# Nanobody variants against a DUF4440 domain-containing protein

The target was a DUF4440 domain-containing protein.

Target sequence: MTALSKADVIRNLFAAYLAEDRDAVEGIFAEDFRFTSPFDDRLDKATYFERCWRGSDWIAQHKLERIVIDGDTAIVTYRCVATDGKSFRNTEIMAFDGERIAAIEVYFGAAYRDGEFVPLPAG

Starting nanobody, numbered sequentially along its chain: QLQLVESGGGLVQAGGSLRLSCTASGSAGLMGWFRQGPGKEREFVASIYWNNGITYYVDSVKGRFTISRDNAKNTLYLQMNSLKSEDTAVYYCAAYTTIHGVVHDHWGKGTRVTVSS

Predicted complex (target, then binder):
């Protein structure tokens, strides 16, 4: 029997996001999982699911464009279309603990809708 | 769906004060206030990072406005002091979440502030 590759775990994660399968996503994350984004500073697993997991179709589709594995670190670049019509490219850096994901850090790109830039909030 | 409800707007004399509130139906990572004056585009006013309380303000309100939060009530505040006629606007609460790695913005319907001379 063959253990899942890190790339397969990542593909399963994104499929579970699209399927809105919370239990599958939670099972992929390590118990000490941490989530970081421009708006989220190292959320623990429970806070991630309270804040970042809402039970509706937020994502219309993902297209994984690149997966780079470097030891226990993965870098994933993907295109996303949200259900409100925004489209953008994201990069995520993932830390693995064995076959589980112990951390995700998200870097998001500019969003577009109907070919026009959707500004982020001021800074 | 994250819902945001603003309150506290009204008519006030120049030099006066108002406190705006925004109650959120759930938590977010970043919240803030924007405003849109008559004939103007919506502009940023202030923001606060929910976890650590770090704030940012547009220069025109620095020293006069204070953004704050009550984590237990999921409520955002804007204390507005030394109000000027140019502060007349509809004030919008905004919240930003990351859903499945995707930034999603949420907006209230706004509360009107009118500053008379």
């Amino acid at each position: 029997m063959t253990a899942l590759s890190k790339a397969d775990v990542i593909r399963n994660l994104f499929a579970a996001y699209l399927a809105e399968d919370r239990d599958a996503v939670e099972g992929i994350f390590a118990e000490d999982f941490r989530f970081t984004s421009p708006f989220d500073d190292r959320l623990d697993k429970a806070t991630y699911f309270e804040r970042c997991w809402r039970g509706s179709d937020w994502i219309a589709q993902h297209k994984l464009e690149r997966i780079v594995i470097d030891g226990d670190t993965a870098i994933v670049t993907y295109r996303c279309v949200a259900t409100d019509g925004k489209s953008f490219r994201n990069t995520e850096i993932m830390a693995f603990d064995g076959e589980r994901i112990a951390a995700i850090e998200v870097y998001f790109g500019a969003a577009y809708r109907d070919g026009e830039f959707v500004p982020l909030p001021a800074g | 769906q994250l819902q945001l409800v603003e309150s506290g707007g009204g008519l006030v004399q120049a030099g006066g004060s108002l406190r705006l509130s925004c109650t959120a139906s759930g938590s977010a990572g970043l919240m803030g206030w924007f405003r849109q004056g008559p004939g103007k585009e919506r502009e940023f006013v202030a923001s606060i990072y929910w976890n650590n309380g770090i704030t940012y303000y547009v220069d025109s309100v620095k020293g006069r406005f204070t953004i704050s939060r009550d984590n237990a009530k999921n409520t955002l505040y804007l204390q507005m002091n030394s109000l000027k006629s140019e502060d007349t606007a509809v004030y919008y609460c905004a919240a930003y979440t990351t859903i499945h790695g995707v930034v999603h913005d949420h907006w209230g319907k706004g509360t009107r502030v009118t500053v008379s001379s």

All structures here were predicted, and every binding outcome was computed from their interfaces rather than measured.

## Candidate 1: T98S

T98S, in the binder's CDR3 loop, was predicted to destabilize the complex. T98 had rested against target F35 and S37 and hydrogen-bonded to S37 and D40, all strand residues. With serine, the binder could not be placed reliably. Serine keeps the hydroxyl but lacks the methyl group, which may have both filled space and oriented those bonds.

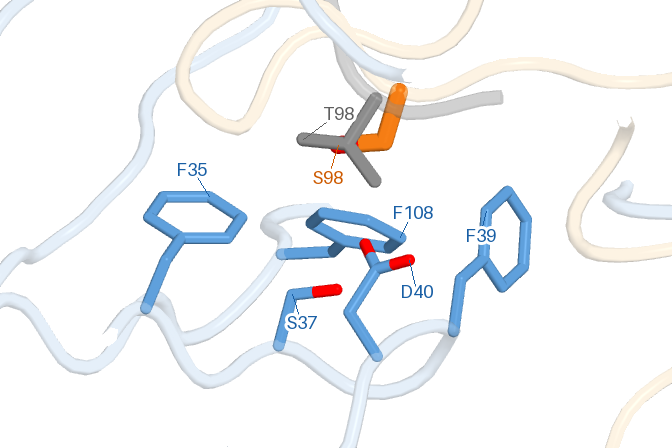
T98S, with the old side chain in gray, the new one in orange, and target F35, S37, F39, D40 and F108 in blue. In every panel, a dashed line is a polar contact in that particular model; the description keeps to bonds found in a majority of the models.

## Candidate 2: D105E

Predicted affinity was essentially unchanged by D105E, near the end of CDR3. Aspartate had formed a salt bridge with target K86 while lying close to the like-charged D84. The longer glutamate kept the bridge without that close approach, but binder F34 lost its contact with target P121. Either acid seemed adequate, and the starting design remained the baseline.

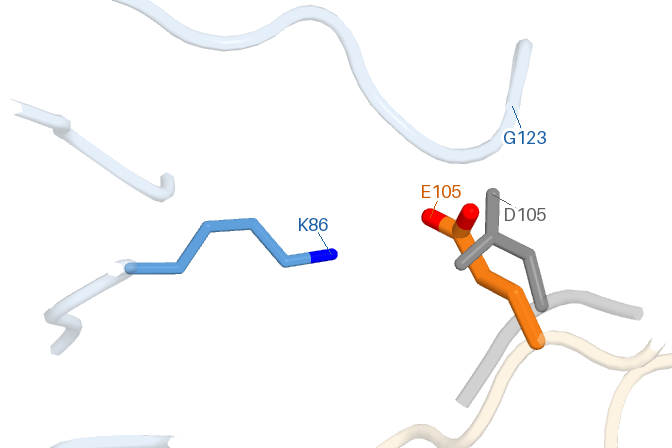
D105E, shown with target K86 and G123.

## Candidate 3: Y96V

The CDR3 change Y96V lowered predicted affinity. The tyrosine had lain against target loop residues F39 and P121, whereas the valine variant had no dependable binding arrangement. A short, branched side chain probably could not span these two nonpolar partners as the ring did.

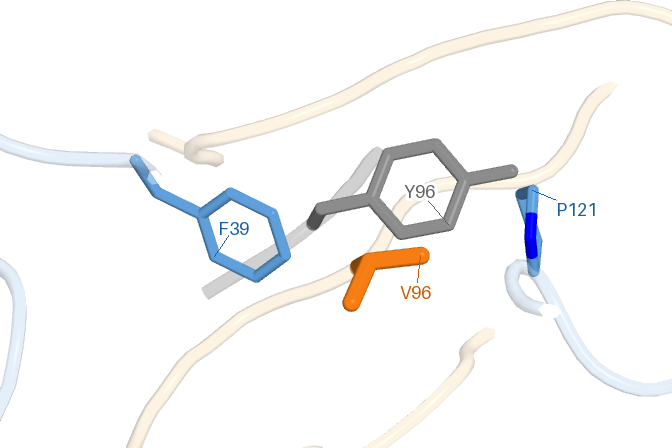
Y96V beside target F39 and P121.

## Candidate 4: G29Y

With G29Y in CDR1, the complex was predicted to be less stable. Glycine had only grazed target F39, D40 and R51, and the tyrosine variant's position on the target was uncertain. A sparse contact need not mean spare room: the ring may have crowded this surface, or the loop may have needed glycine's backbone freedom.

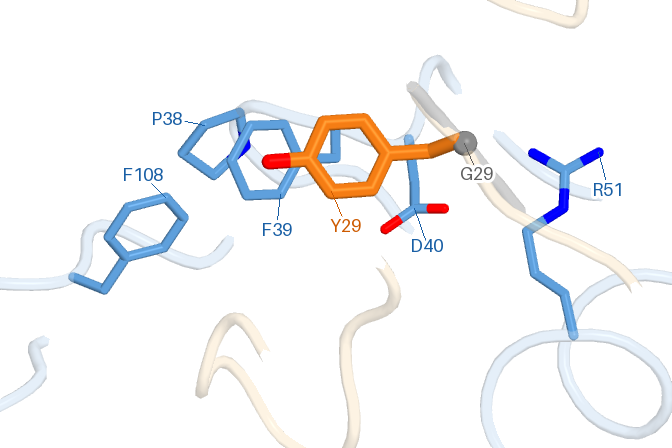
G29Y laid onto the earlier design's pose, with target P38, F39, D40, R51 and F108.

## Candidate 5: G29F

G29F gave lower predicted affinity than the baseline. In place of glycine's glancing approach to target F39, D40 and R51, there was again no trustworthy model of the interface. Since phenylalanine lacks tyrosine's hydroxyl, the shared bulk or the loss of glycine was the likelier cause. G29 stayed.

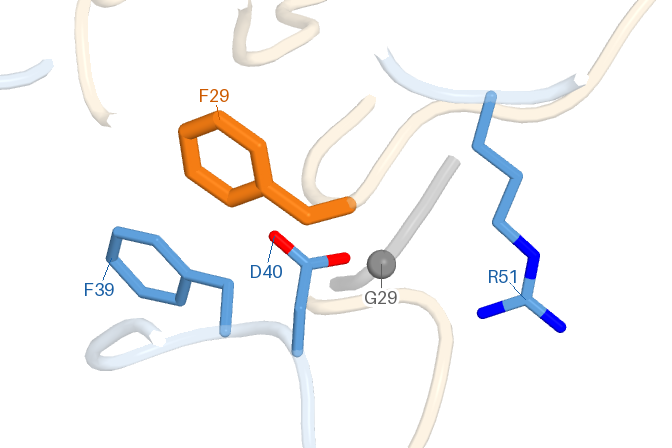
G29F near target F39, D40 and R51.

## Candidate 6: Y96F

Y96F left predicted affinity about where it was. Phenylalanine preserved the packing against target F39 and P121, suggesting, alongside the valine result, that the ring mattered more than the hydroxyl. Elsewhere, binder H100 gained a backbone hydrogen bond to target H62, while binder T98 lost its bond to target D40 and binder F34 left target P121. The change was not adopted.

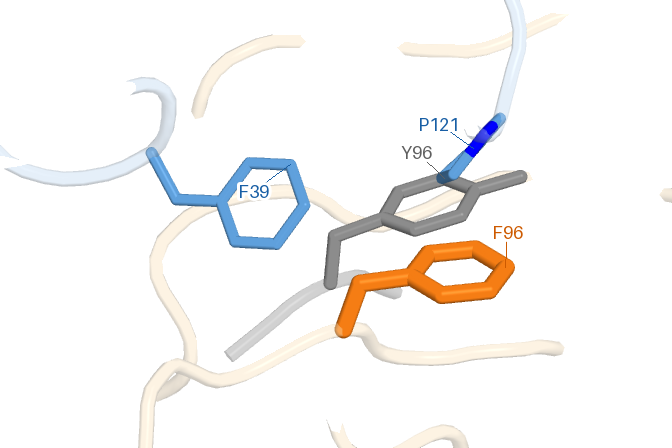
Y96F with target F39 and P121.

## Candidate 7: N51P

In CDR2, N51P was predicted to destabilize the complex. The asparagine had made only marginal contact with target D41, L43 and R51, so lost contacts explained little, and the variant yielded no reliable placement. Proline restricts the backbone and removes its amide hydrogen, which may have distorted this turn.

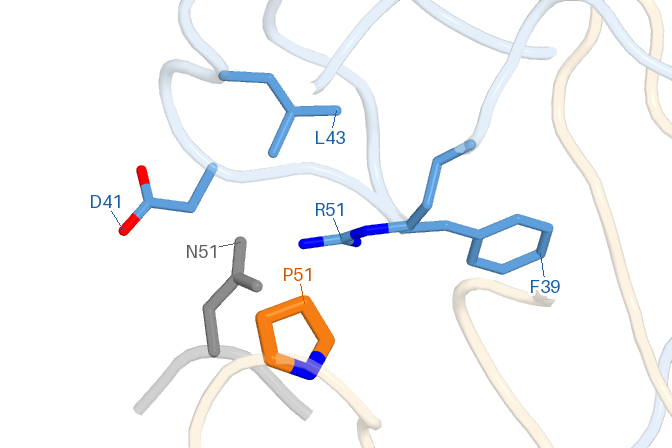
Binder N51P near target F39, D41, L43 and R51.

## Candidate 8: H100K

H100K, in the middle of CDR3, raised predicted affinity. Lysine retained histidine's packing against target Y17, W53 and I59 and added a hydrogen bond between its backbone and that of target C52. Binder V102 also gained contact with target W58. Lysine's flexible hydrocarbon stem plausibly fitted among these side chains while letting the loop settle closer. This candidate became the baseline.

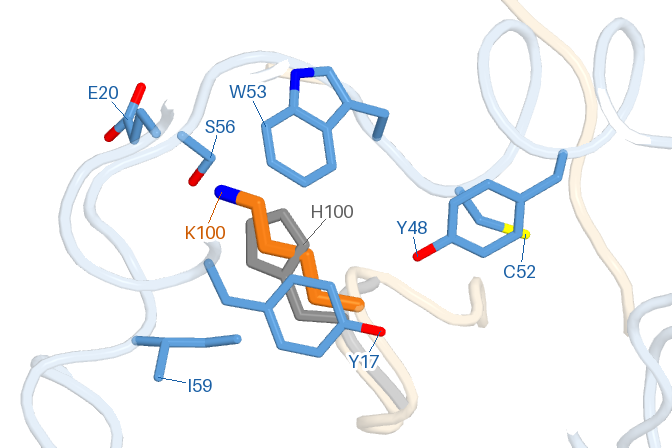
H100K among target Y17, E20, C52, W53 and I59.

## Candidate 9: L30W

The CDR1 change L30W made no appreciable difference to predicted stability. In the baseline, leucine touched target F39 and P121; tryptophan touched only F39. Binder W107 picked up the P121 contact, and binder Y56 lost target G123. The larger side chain appeared to redistribute packing without a net benefit, so L30 was kept.

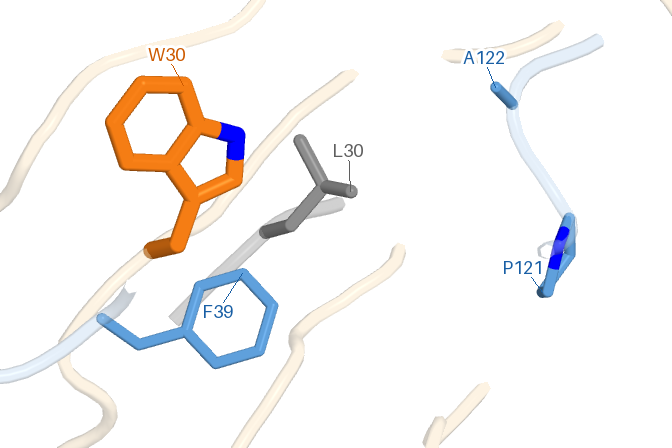
L30W alongside target F39, P121 and A122.

## Candidate 10: Y96R

Predicted affinity was far lower with Y96R. Tyrosine had been nestled against target F39, L120 and P121, and no convincing complex emerged for arginine. Placing a charge on this nonpolar patch would probably cost hydration without offering an acidic partner. Of the residues tried here, only the aromatic ones maintained predicted affinity.

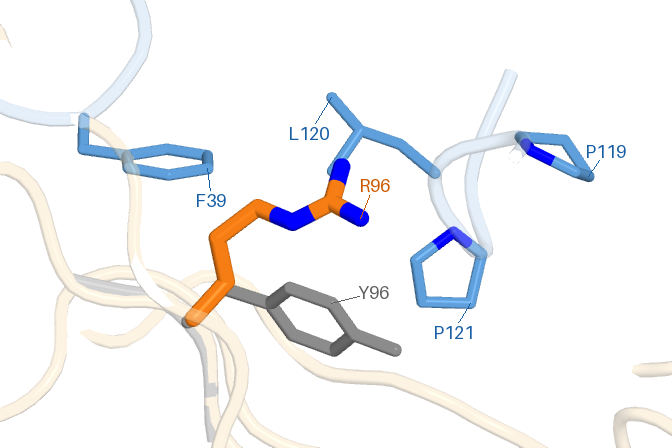
Y96R laid onto the earlier design's pose, with target F39, P119, L120 and P121.

## Candidate 11: N51D

N51D was predicted to stabilize the complex. Where the baseline's asparagine had merely brushed target F39, aspartate formed a salt bridge with R51 in a target helix. Binder S27 gained a hydrogen bond to the same arginine, and binder L2 met target R54. Adding negative charge with little change in size likely helped anchor this basic patch. The baseline now carried H100K+N51D.

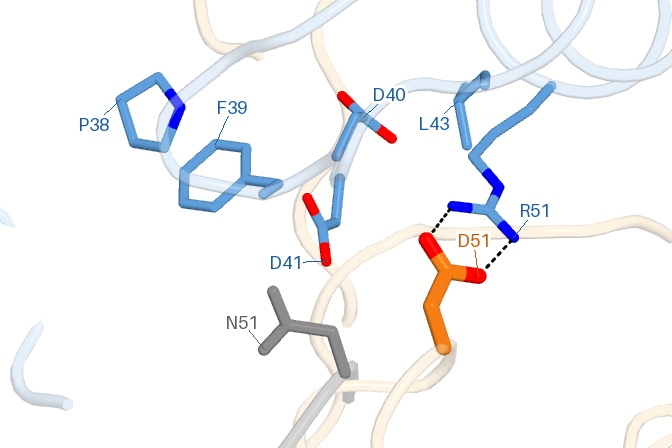
Binder N51D with target F39, D40, D41, L43 and R51.

## Candidate 12: D105E

On this baseline, D105E was roughly neutral for predicted affinity. Here aspartate had no consistent target partner, while glutamate formed a salt bridge with target K86. Binder V102 gained target I59, but binder V103 lost target F88. The shifts may have cancelled, or the bridge may have been worth little. D105 was retained.

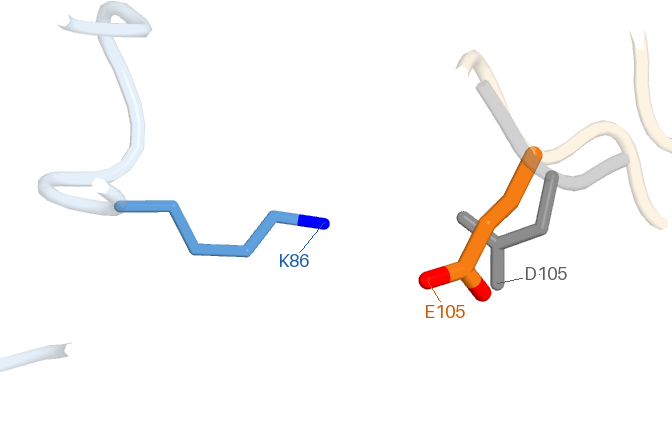
D105E and target K86.

## Candidate 13: S27G

S27G, in CDR1, reduced the predicted stability of the complex. Serine had both leaned against and hydrogen-bonded to target R51, while its backbone bonded to target R54. Glycine preserved only the backbone bond. This pointed to a useful role for the small polar side chain, although added loop flexibility could also have contributed.

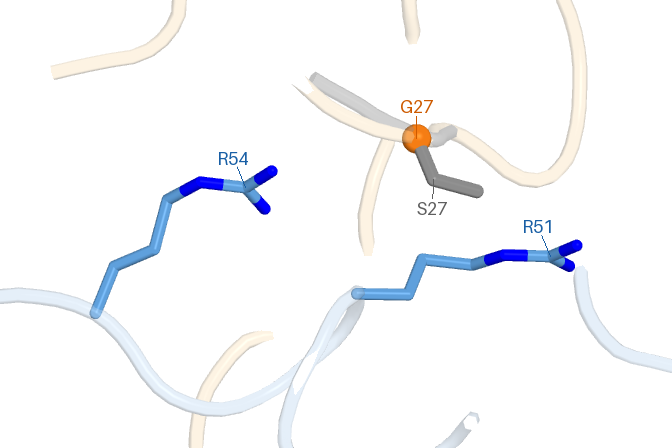
S27G beside target R51 and R54.

## Candidate 14: I99L

The CDR3 change I99L was predicted to destabilize the complex greatly. Isoleucine had fitted against target C52, R54 and W58; leucine kept C52 and R54 but exchanged W58 for W53 and S56. Packing of binder L2 against target R54 and of binder S27 against target R51 disappeared, as did binder K100's hydrogen bond to the R54 backbone.

New contacts from binder Y49 to target F39 and from binder K100 to target I59 did not compensate. Because the two residues are isomers, the position of the branch probably mattered more than hydrophobicity alone.

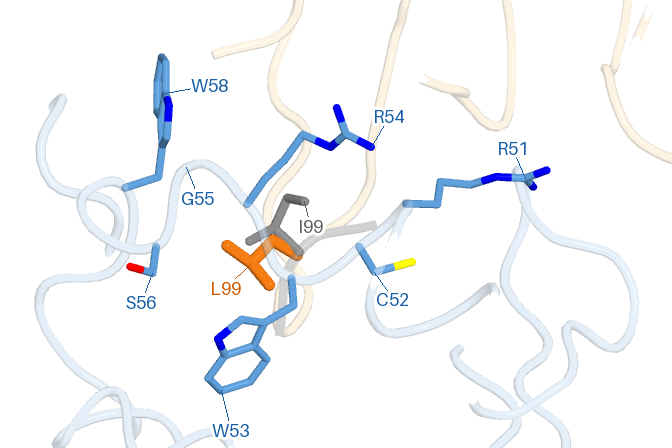
I99L among target C52, W53, R54, S56 and W58.

## Candidate 15: K100F

Predicted affinity fell with K100F. In this baseline, lysine lay against target Y17, W53 and S56 and formed a salt bridge with E20. It also hydrogen-bonded to target S56, to the R54 backbone and, through its own backbone, to H62. Phenylalanine offered only packing against target Y17, W53 and I59, much as histidine had.

Elsewhere, the losses included binder T98's packing against target F35 and S37, while the gains included a backbone bond from binder V103 to target K86. The site seemed to favor a flexible stem with a charged tip over a ring.

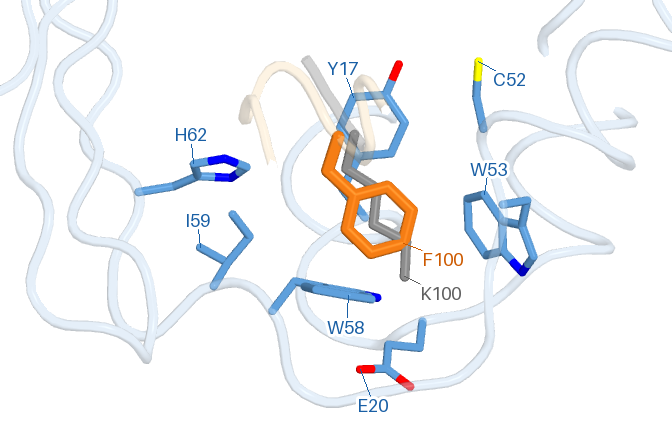
K100F with target Y17, E20, W53, I59 and H62.

## Candidate 16: D51S

D51S produced a complex predicted to be less stable than the baseline. Aspartate's salt bridge to target R51 vanished, serine found no lasting partner, and binder S27 stopped packing against that arginine. A salt bridge gained between binder D105 and target K86 did not make up the difference. With both asparagine and serine ranking below aspartate, charge appeared more useful here than polarity alone.

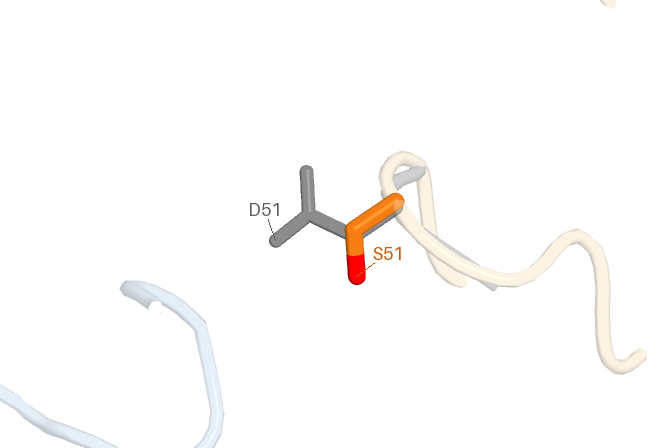
D51S, with the old binder laid onto the new pose and no target residue near enough to draw.

## Candidate 17: V103P

V103P, in CDR3, gave higher predicted affinity and was carried forward. Proline occupied the same aromatic patch as valine, formed by target F39, F88 and F108. Binder V102 gained target I59, and binder D105 formed a salt bridge with target K86. Meanwhile, binder F44 lost target A122, and binder K100 lost its hydrogen bonds to target R54 and S56.

These exchanges did not clearly explain the gain. Proline may have held the loop near its bound shape while preserving the nonpolar contact.

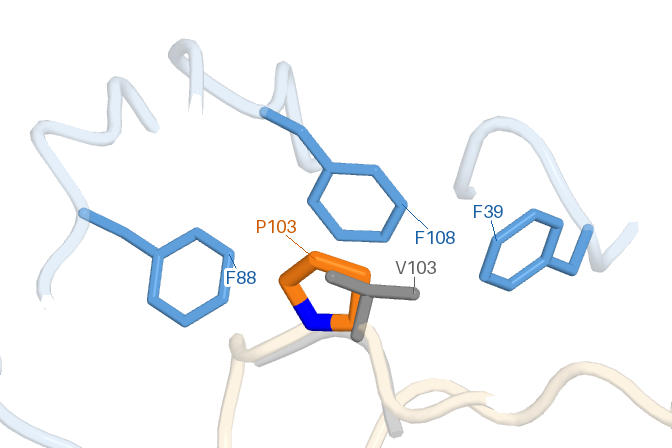
V103P against target F39, F88 and F108.

## The resulting design

The best design overall carried N51D+H100K+V103P. Its predicted affinity was far higher than that of the start, and its interface was modelled with moderate confidence.

Final sequence: QLQLVESGGGLVQAGGSLRLSCTASGSAGLMGWFRQGPGKEREFVASIYWDNGITYYVDSVKGRFTISRDNAKNTLYLQMNSLKSEDTAVYYCAAYTTIKGVPHDHWGKGTRVTVSS

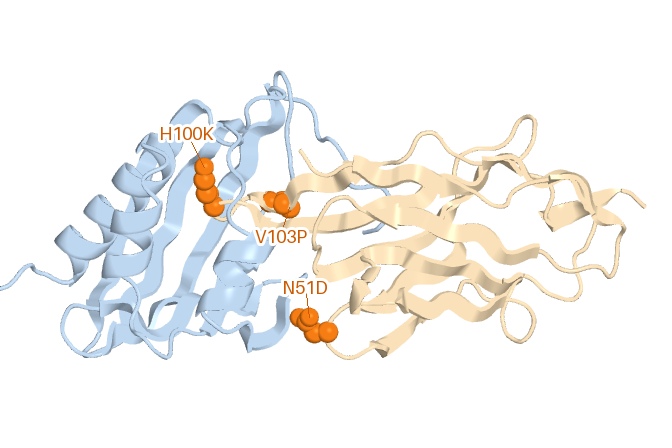
The whole final complex, with the target in pale blue, the binder in pale orange and the side chains that differ from the start as orange spheres.

## What this target wants from a binder

The predictions favored an interface carried mainly by CDR3. They preferred an aromatic ring at binder position 96 against target F39, threonine at 98 against the target's F35, S37 and D40, and isoleucine at 99 beside target C52, R54 and W58. Lysine suited position 100, where it could combine packing with a salt bridge to target E20, and proline suited 103, against the target's phenylalanine cluster. Outside CDR3, they favored engaging target R51 with both aspartate at binder position 51 and serine at 27.

Y96F, L30W and D105E were tolerated without predicted benefit. The models argued against aromatic bulk at binder position 29, valine or arginine at 96, rings at 100, proline or other uncharged replacements tried at 51, and glycine at 27. Even the conservative T98S and I99L lowered predicted affinity, suggesting that those positions needed a particular shape as well as suitable chemistry.